# Design review: a minibinder for a Shewanella glutaredoxin domain

The starting design was a 70-residue helical minibinder that rested its first two helices against a glutaredoxin domain-containing protein from Shewanella.

Target sequence: MKEDNVKKIFILCVLFAIYQNWPLFPKKYDQTNEVVLYATDWCGYCEKARVFFDKNNIAYTEFDIEKSAEGRRRYENLGGDSIPLLDINGSIIRGYNERKMAQQLYEKR

Starting binder sequence: GPEDEPVPEIDRASALAMADRVFEDYGDRMSDDELVAEIRRRADRFMPGIFRRLEPAIRERLRRARAAAA

Computed backbone of the complex, before any changes:
């Protein structure tokens, strides 16, 4: 077998082994979570939400509703009653509620 | 009822940070009464039920900010 083909087979075996062992290091949030945070820079509960997402390695999109026209428009379309406002996989959470946030990210989806 | 409970420090800090932001943006163009009206509008929208409990603290914050800027 040509030396180039042996190297290709080795690389594929390594990639396959990485793929097979991927579940041994499960991403707590490996599902296609779609998280949007509507926030401001002065909001203390918004900061708690950022910390929660960061500590749990949750990717999220943040809109500052005072500085972003798109963020303001989306927030208003969602009712715009409080901050933080979170859209987690289509579920709207109004205000900081760690139980509801975890529920939408982990257990009941 | 719930108005007899202390305002949580995180809500107080948020309201005062909002007041600082409004003063930074509009303090050179608005009186303290106008600034308070703008802060009330934002607080009533974003933190319902908080403004009336924190209005004295907000007014004191603005008074101090204006004195420092003078």
């Amino acid at each position: 077998m040509k030396e180039d083909n042996v190297k290709k087979i080795f690389i594929l075996c390594v990639l396959f082994a990485i793929y097979q062992n991927w579940p041994l290091f499960p991403k707590k949030y490996d599902q296609t979570n779609e998280v949007v945070l509507y926030a401001t820079d002065w909001c203390g509960y918004c900061e708690k939400a950022r910390v929660f997402f960061d500590k749990n390695n949750i990717a999220y999109t943040e809109f500052d509703i005072e500085k972003s026209a798109e963020g303001r428009r989306r927030y208003e379309n969602l009712g715009g009653d409080s901050i933080p406002l979170l859209d987690i996989n289509g579920s709207i959470i109004r205000g900081y509620n760690e139980r509801k946030m975890a529920q939408q990210l982990y257990e009941k989806r | 009822g719930p108005e007899d409970e202390p305002v949580p420090e995180i809500d107080r800090a948020s309201a005062l940070a909002m007041a600082d932001r409004v003063f930074e943006d509009y303090g050179d163009r608005m009186s303290d009464d106008e600034l308070v009206a703008e802060i009330r509008r934002r607080a009533d929208r974003f933190m319902p039920g908080i403004f009336r409990r924190l209005e004295p603290a907000i007014r004191e914050r603005l008074r101090r900010a204006r004195a420092a800027a003078a």

From binder helix 1, Ile10 lay against target Gly44, Tyr45 and Lys48, Ser14 hydrogen-bonded to the backbone of target Gly44, and Arg21 paired with target Asp41. From helix 2, Arg42 and Arg45 formed salt bridges with target Glu66 and Glu76, while Phe46 nestled among target Trp42, Ile65, Tyr75 and Ile83. Binder Ser14, Ala17, Met18 and Met47 also touched that tryptophan.

All structures and outcomes here were computed from models of the interface, and none was measured. Every mutation was made in the binder, and each mutant was built on and compared with the running best.

## 1. p.Arg42Phe and p.Arg45Met

This pair was predicted to be harmful. Both helix 2 arginines became uncharged, hydrophobic residues, and the mutant could not be placed reliably on the target. Losing the salt bridges to target Glu66 and Glu76 was a plausible cause, though the mutations were not separated.

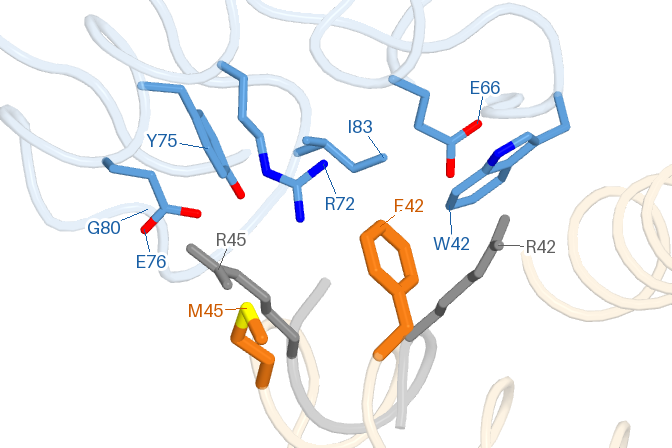
Close-up of p.Arg42Phe and p.Arg45Met on the earlier pose near target Glu66 and Glu76, with old side chains gray, new ones orange and target residues blue. Only one of the repeated predictions is pictured each time, with dashes for its possible hydrogen bonds; the discussion ignores those that don't recur across predictions.

## 2. p.Asp4Asn and p.Met18Leu

Together these were predicted to boost binding greatly, and the mutant became the running best. Position 4, in the N-terminal loop, had no stable contact before or after. Leu18 lay against target Trp42, as methionine had, while binder Arg21 and Phe46 gained packing against target Asp41 and Ser82, respectively. The less flexible leucine may have fitted the ring better, but removing the aspartate's charge could also have contributed.

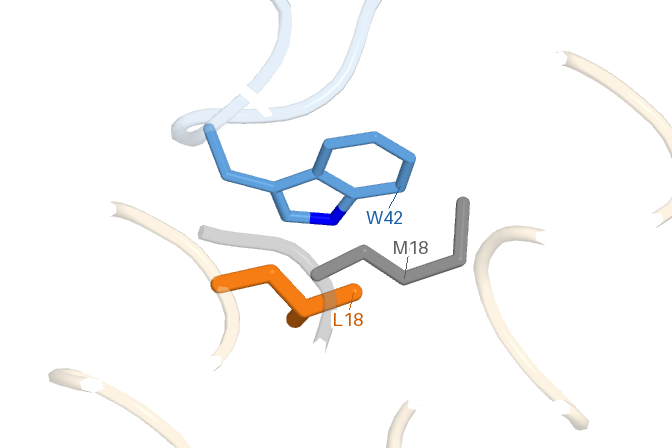
The p.Met18Leu mutation beside target Trp42.

## 3. p.Ser14Lys and p.Arg21Leu

These helix 1 mutations were expected to hurt badly. No dependable binding pose emerged. Leucine could not reproduce Arg21's salt bridge and backbone hydrogen bond with target Asp41, and a long lysine may have crowded the space Ser14 occupied beside target Trp42 and Gly44.

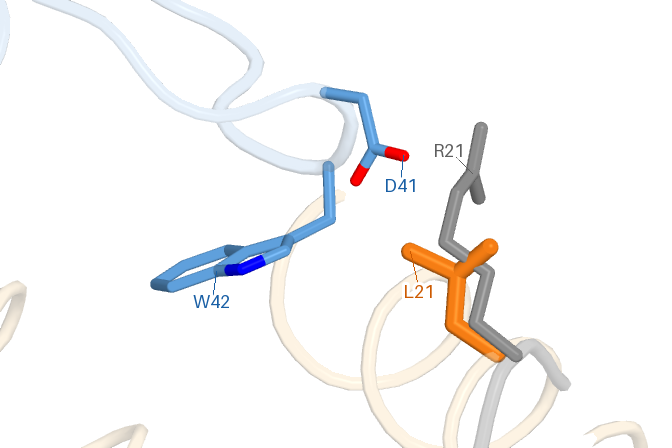
The p.Arg21Leu mutation on the earlier pose, near target Asp41 and Trp42.

## 4. p.Ser14Val and p.Arg42Val

The two valines were predicted to diminish binding sharply. The mutant's position on the target was uncertain. Valine has neither the hydroxyl that suited the backbone of target Gly44 nor the charge that paired with target Glu66, and it is a relatively poor helix former. Either substitution might have been responsible.

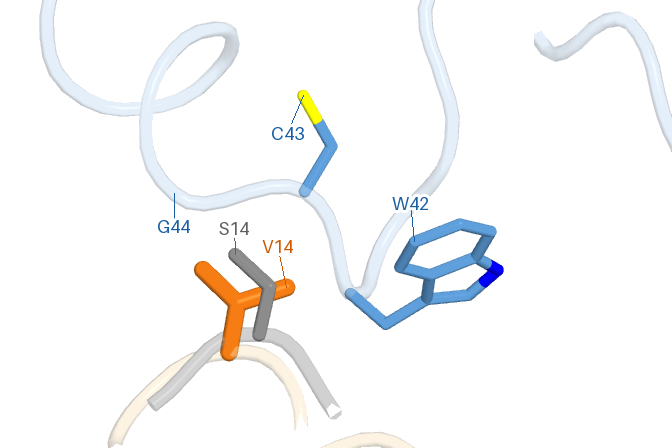
The p.Ser14Val mutation on the earlier pose, near target Trp42, Cys43 and Gly44.

## 5. p.Arg45Glu and p.Met47Gln

This combination was predicted to be very harmful. Binder Glu45 found a salt bridge with target Arg72, replacing the arginine's links to target Glu76 and the Gly80 backbone. Gln47, in the loop after helix 2, only grazed target Trp42, like the methionine before it. The new ion pair apparently did not make up for the lost bonds or the greater polarity at 47.

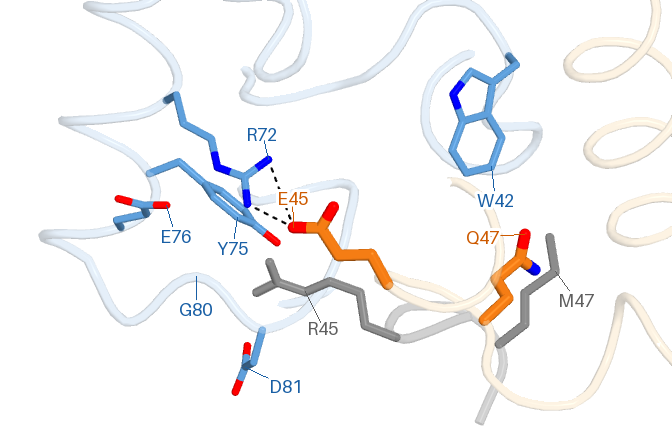
The p.Arg45Glu and p.Met47Gln mutations with target Trp42, Arg72, Glu76 and Gly80.

## 6. p.Ile10Glu and p.Ser14Asn

Making both changes in helix 1 was expected to hurt. Binder Glu10 kept target Tyr45 but left Gly44 and Lys48 for Gly95 and the Tyr96 backbone, and binder Asn14 moved from target Trp42 and Gly44 to Ile83. Binder Phe46 gained a backbone hydrogen bond with target Ser82, but the bridge from binder Arg45 to target Glu76 disappeared. The binder seemed to have shifted into a less favorable arrangement.

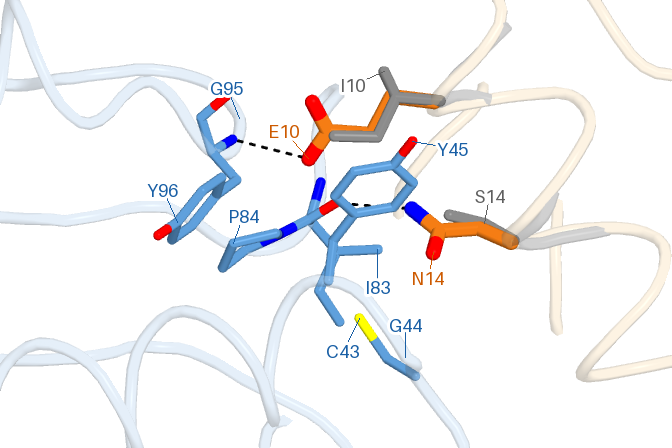
The p.Ile10Glu and p.Ser14Asn mutations near target Tyr45, Ile83 and Tyr96, with the old binder overlaid on the new pose.

## 7. p.Ile10Val

Shortening this side chain was predicted to be harmless, with no clear gain, so isoleucine stayed. Valine still rested on target Gly44 and Tyr45 but no longer reached Lys48, which suggested that the contact with the lysine was dispensable.

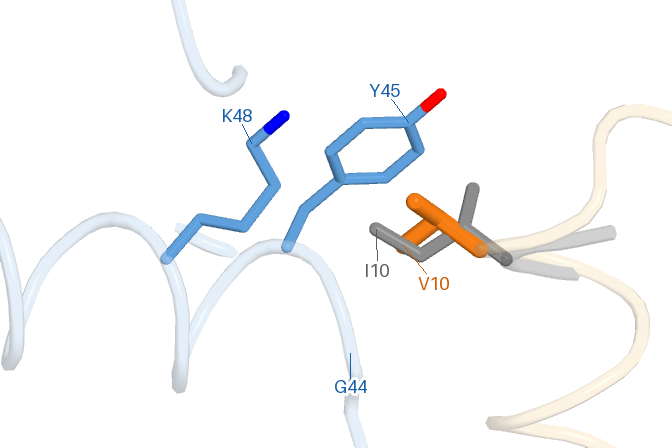
The p.Ile10Val mutation with target Gly44, Tyr45 and Lys48.

## 8. p.Ser14Tyr and p.Ala43His

A steep drop in binding was predicted for this pair. Binder Ser14 and Ala43, on helices 1 and 2, had both lain against target Trp42, and with rings in their place the model found no convincing pose. Crowding around the tryptophan was a reasonable explanation, although neither mutation was tested alone.

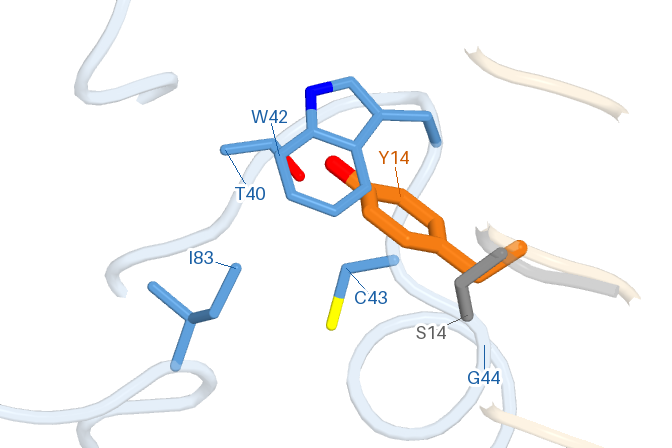
The p.Ser14Tyr mutation on the earlier pose, near target Trp42, Gly44 and Ile83.

## 9. p.Ile10Asp

Aspartate here was predicted to diminish binding severely. It formed a salt bridge with target Lys48 and still touched Tyr45, but lost Gly44. Since valine had been tolerated, this spot probably needed nonpolar surface, and the ion pair may not have repaid the cost of stripping water from a carboxylate.

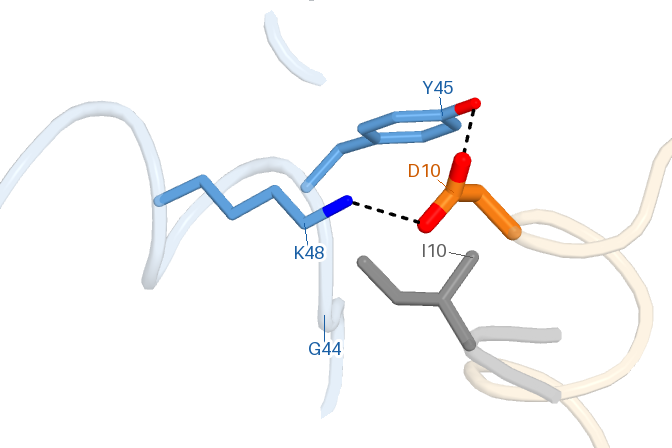
The p.Ile10Asp mutation with target Gly44, Tyr45 and Lys48.

## 10. p.Val7Phe and p.Ala13Arg

These larger side chains were predicted to be harmful. Neither position 7 in the N-terminal loop nor position 13 in helix 1 engaged the target consistently, before or after, so the contacts did not explain the result.

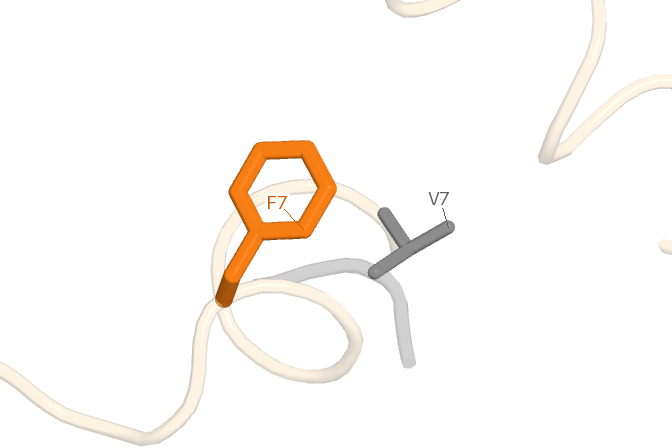
The p.Val7Phe mutation, with the old binder overlaid on the new pose and no target residue near enough to draw.

## 11. p.Leu18Val

This substitution was expected to hurt considerably. Leucine had pressed against target Trp42, whereas the valine mutant had no well-defined pose. Being shorter and branched next to the backbone, valine may have both fallen short of the ring and weakened helix 1.

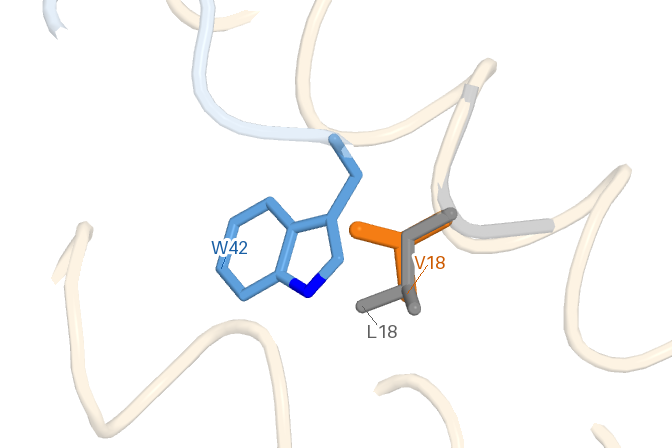
The p.Leu18Val mutation on the earlier pose, beside target Trp42.

## 12. p.Leu18Pro

Proline at the same position was predicted to be highly harmful. Again the complex could not be modelled with confidence. Lacking a backbone amide hydrogen, proline probably disrupted helix 1 as well as removing leucine's reach toward target Trp42.

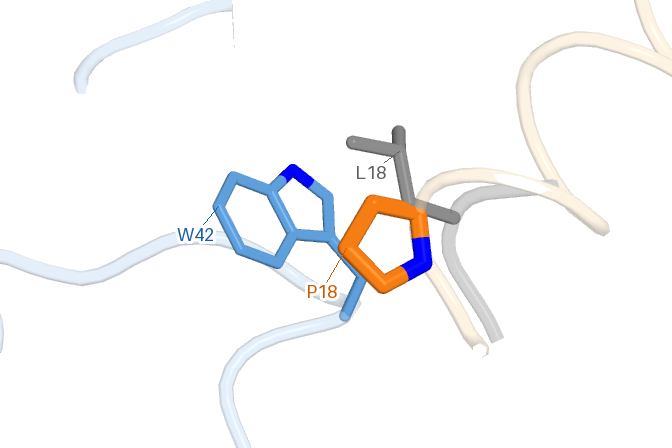
The p.Leu18Pro mutation on the earlier pose, beside target Trp42.

## 13. p.Val7Glu

This loop mutation was predicted to be helpful and was carried forward in the new running best. Valine had made no lasting contact, but glutamate formed a salt bridge with target Lys48, lay against Tyr45 and hydrogen-bonded to that tyrosine through its own backbone. Binder Asn4 now touched target Tyr45 and Gly95 and bonded to the Ile83 backbone. Binder Ser14 and Phe46 lost their packing on target Trp42 and Ser82, respectively. The glutamate appeared to anchor the loop, reaching the lysine without sacrificing binder Ile10.

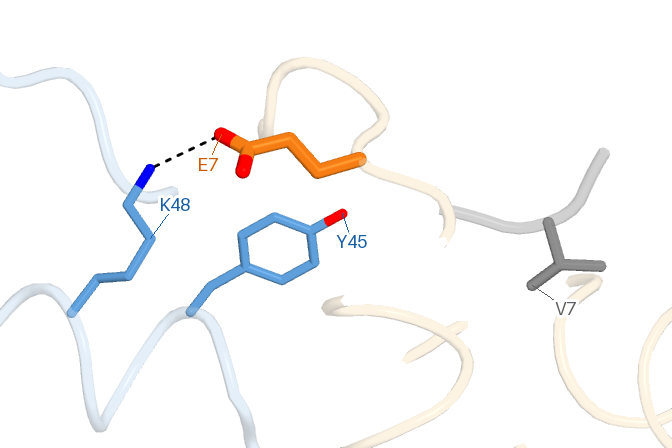
The p.Val7Glu mutation with target Tyr45 and Lys48, the old binder overlaid on the new pose.

## 14. p.Glu7Tyr

Exchanging the glutamate for tyrosine was predicted to diminish binding. The backbone hydrogen bond and packing with target Tyr45 survived, but the salt bridge to target Lys48 was gone, and binder Asp11 no longer rested on Tyr45. This pointed to the negative charge as a useful part of position 7.

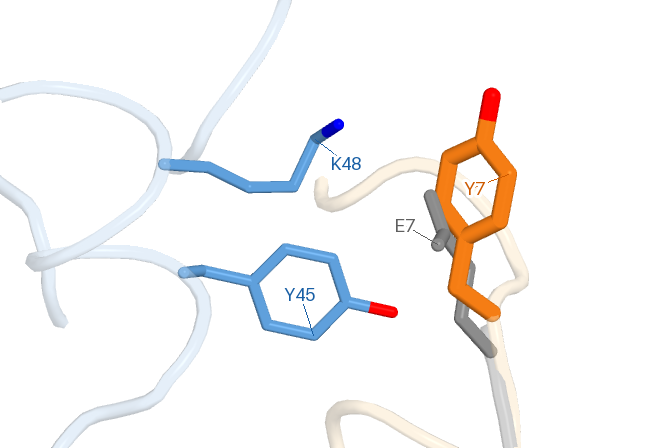
The p.Glu7Tyr mutation with target Tyr45 and Lys48.

## 15. p.Arg42Gln

Glutamine at this helix 2 position was expected to hurt. It merely brushed target Trp42 and Glu66, where arginine had formed a salt bridge with the glutamate. Binder Arg21 picked up Glu66, and binder Ser14 and Phe46 gained contact with target Trp42 and Thr40, respectively, but this evidently did not compensate. With the phenylalanine and valine mutants, the result suggested a need for positive charge here.

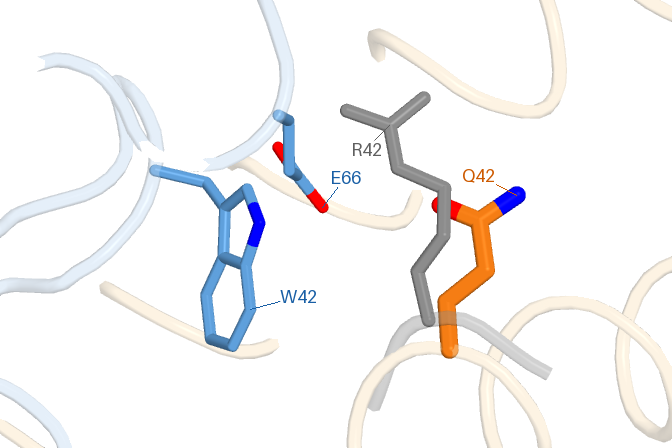
The p.Arg42Gln mutation with target Trp42 and Glu66.

## 16. p.Arg45Ala and p.Met47Gly

Trimming both side chains was predicted to be strongly harmful. No trustworthy pose remained. In the running best, Arg45 paired with target Glu76, despite lying near the like-charged target Arg72, and Met47 lay against target Trp42, Tyr45 and Ile83. Alanine and glycine could supply neither the charge nor the hydrophobic bulk, and either loss may have mattered.

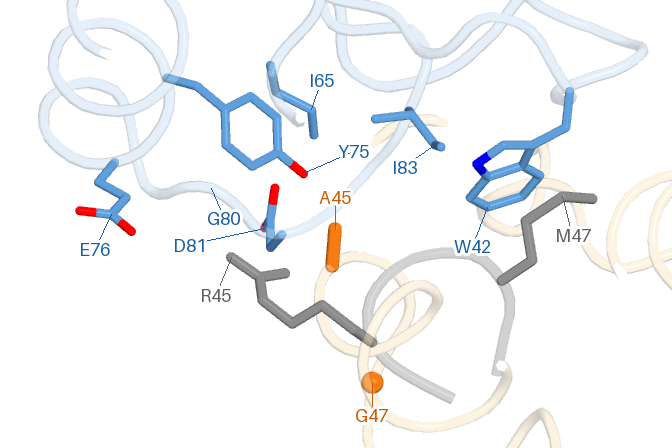
The p.Arg45Ala and p.Met47Gly mutations near target Trp42, Glu76 and Ile83.

## 17. p.Ala43Ile

This helix 2 mutation was predicted to be harmless but no more helpful than alanine, which was retained. Alanine had only skimmed target Trp42, and isoleucine made no persistent contact, so the position seemed peripheral in this design.

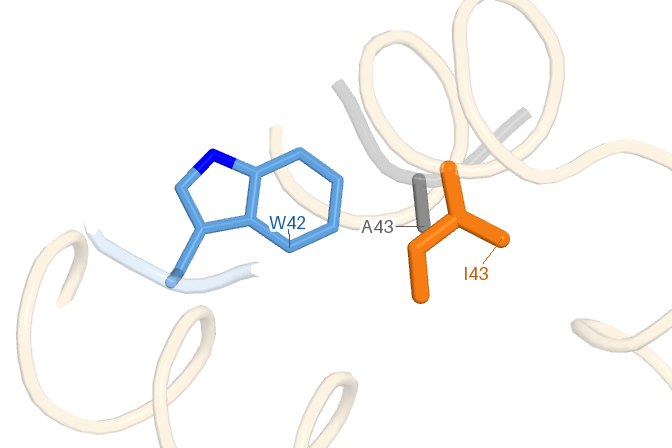
The p.Ala43Ile mutation beside target Trp42.

## 18. p.Glu3Met and p.Asn4Ile

These hydrophobic replacements were expected to hurt substantially. Binder Glu3 had rested on target Arg94, while Asn4 had touched target Tyr45 and Gly95 and hydrogen-bonded to the backbones of Ile83 and Tyr96. Neither new residue held the target, and binder Glu7 and Asp11 lost contacts with target Tyr45. The loop apparently depended on one or both polar residues to stay docked.

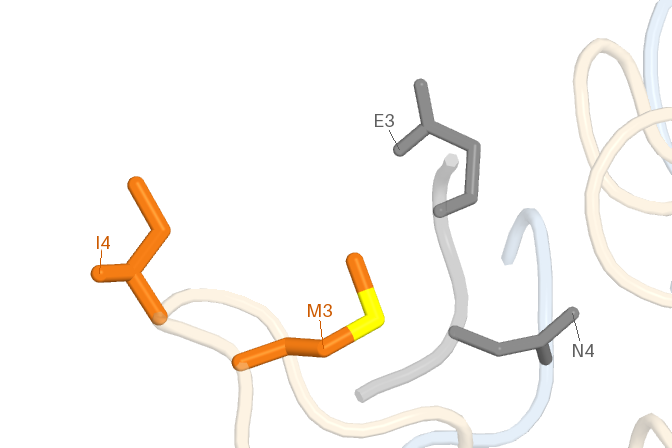
The p.Asn4Ile and p.Glu3Met mutations, with the old binder overlaid on the new pose and no target residue near enough to draw.

## The best design and what the target wants

The overall best was mutant 13, carrying p.Asp4Asn, p.Val7Glu and p.Met18Leu. Its interface was modelled confidently, and it was predicted to bind far better than the starting design.

Final binder sequence: GPENEPEPEIDRASALALADRVFEDYGDRMSDDELVAEIRRRADRFMPGIFRRLEPAIRERLRRARAAAA

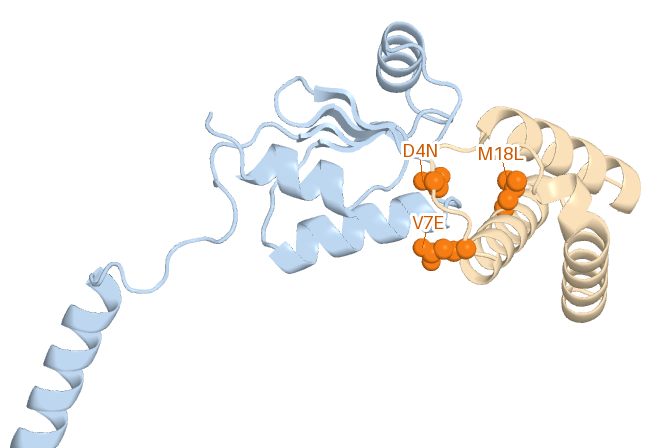
The final complex, with the target pale blue, the binder pale orange and side chains that differ from the start as orange spheres.

The predictions favored a nonpolar cover for target Trp42, supplied by binder Ala17, Leu18, Phe46 and Met47, although positions 17 and 46 were never varied. Position 18 did best with leucine, and position 10 accepted isoleucine or valine against target Gly44 and Tyr45.

Around this core, they favored matched polar groups: binder Glu7 for target Lys48, binder Arg42 for target Glu66, and binder Asn4 for the target backbone at Ile83 and Tyr96. They also supported keeping binder Glu3, Ser14, Arg21 and Arg45. The evidence for these, and for Asn4 and Met47, came only from paired mutations.

The predictions argued against acidic residues at binder position 10, valine or proline at 18, larger side chains at 14, removing the interface arginines and making the N-terminal loop more hydrophobic. A new salt bridge was favored where it added to the existing packing and bonds, and disfavored where it came at their expense.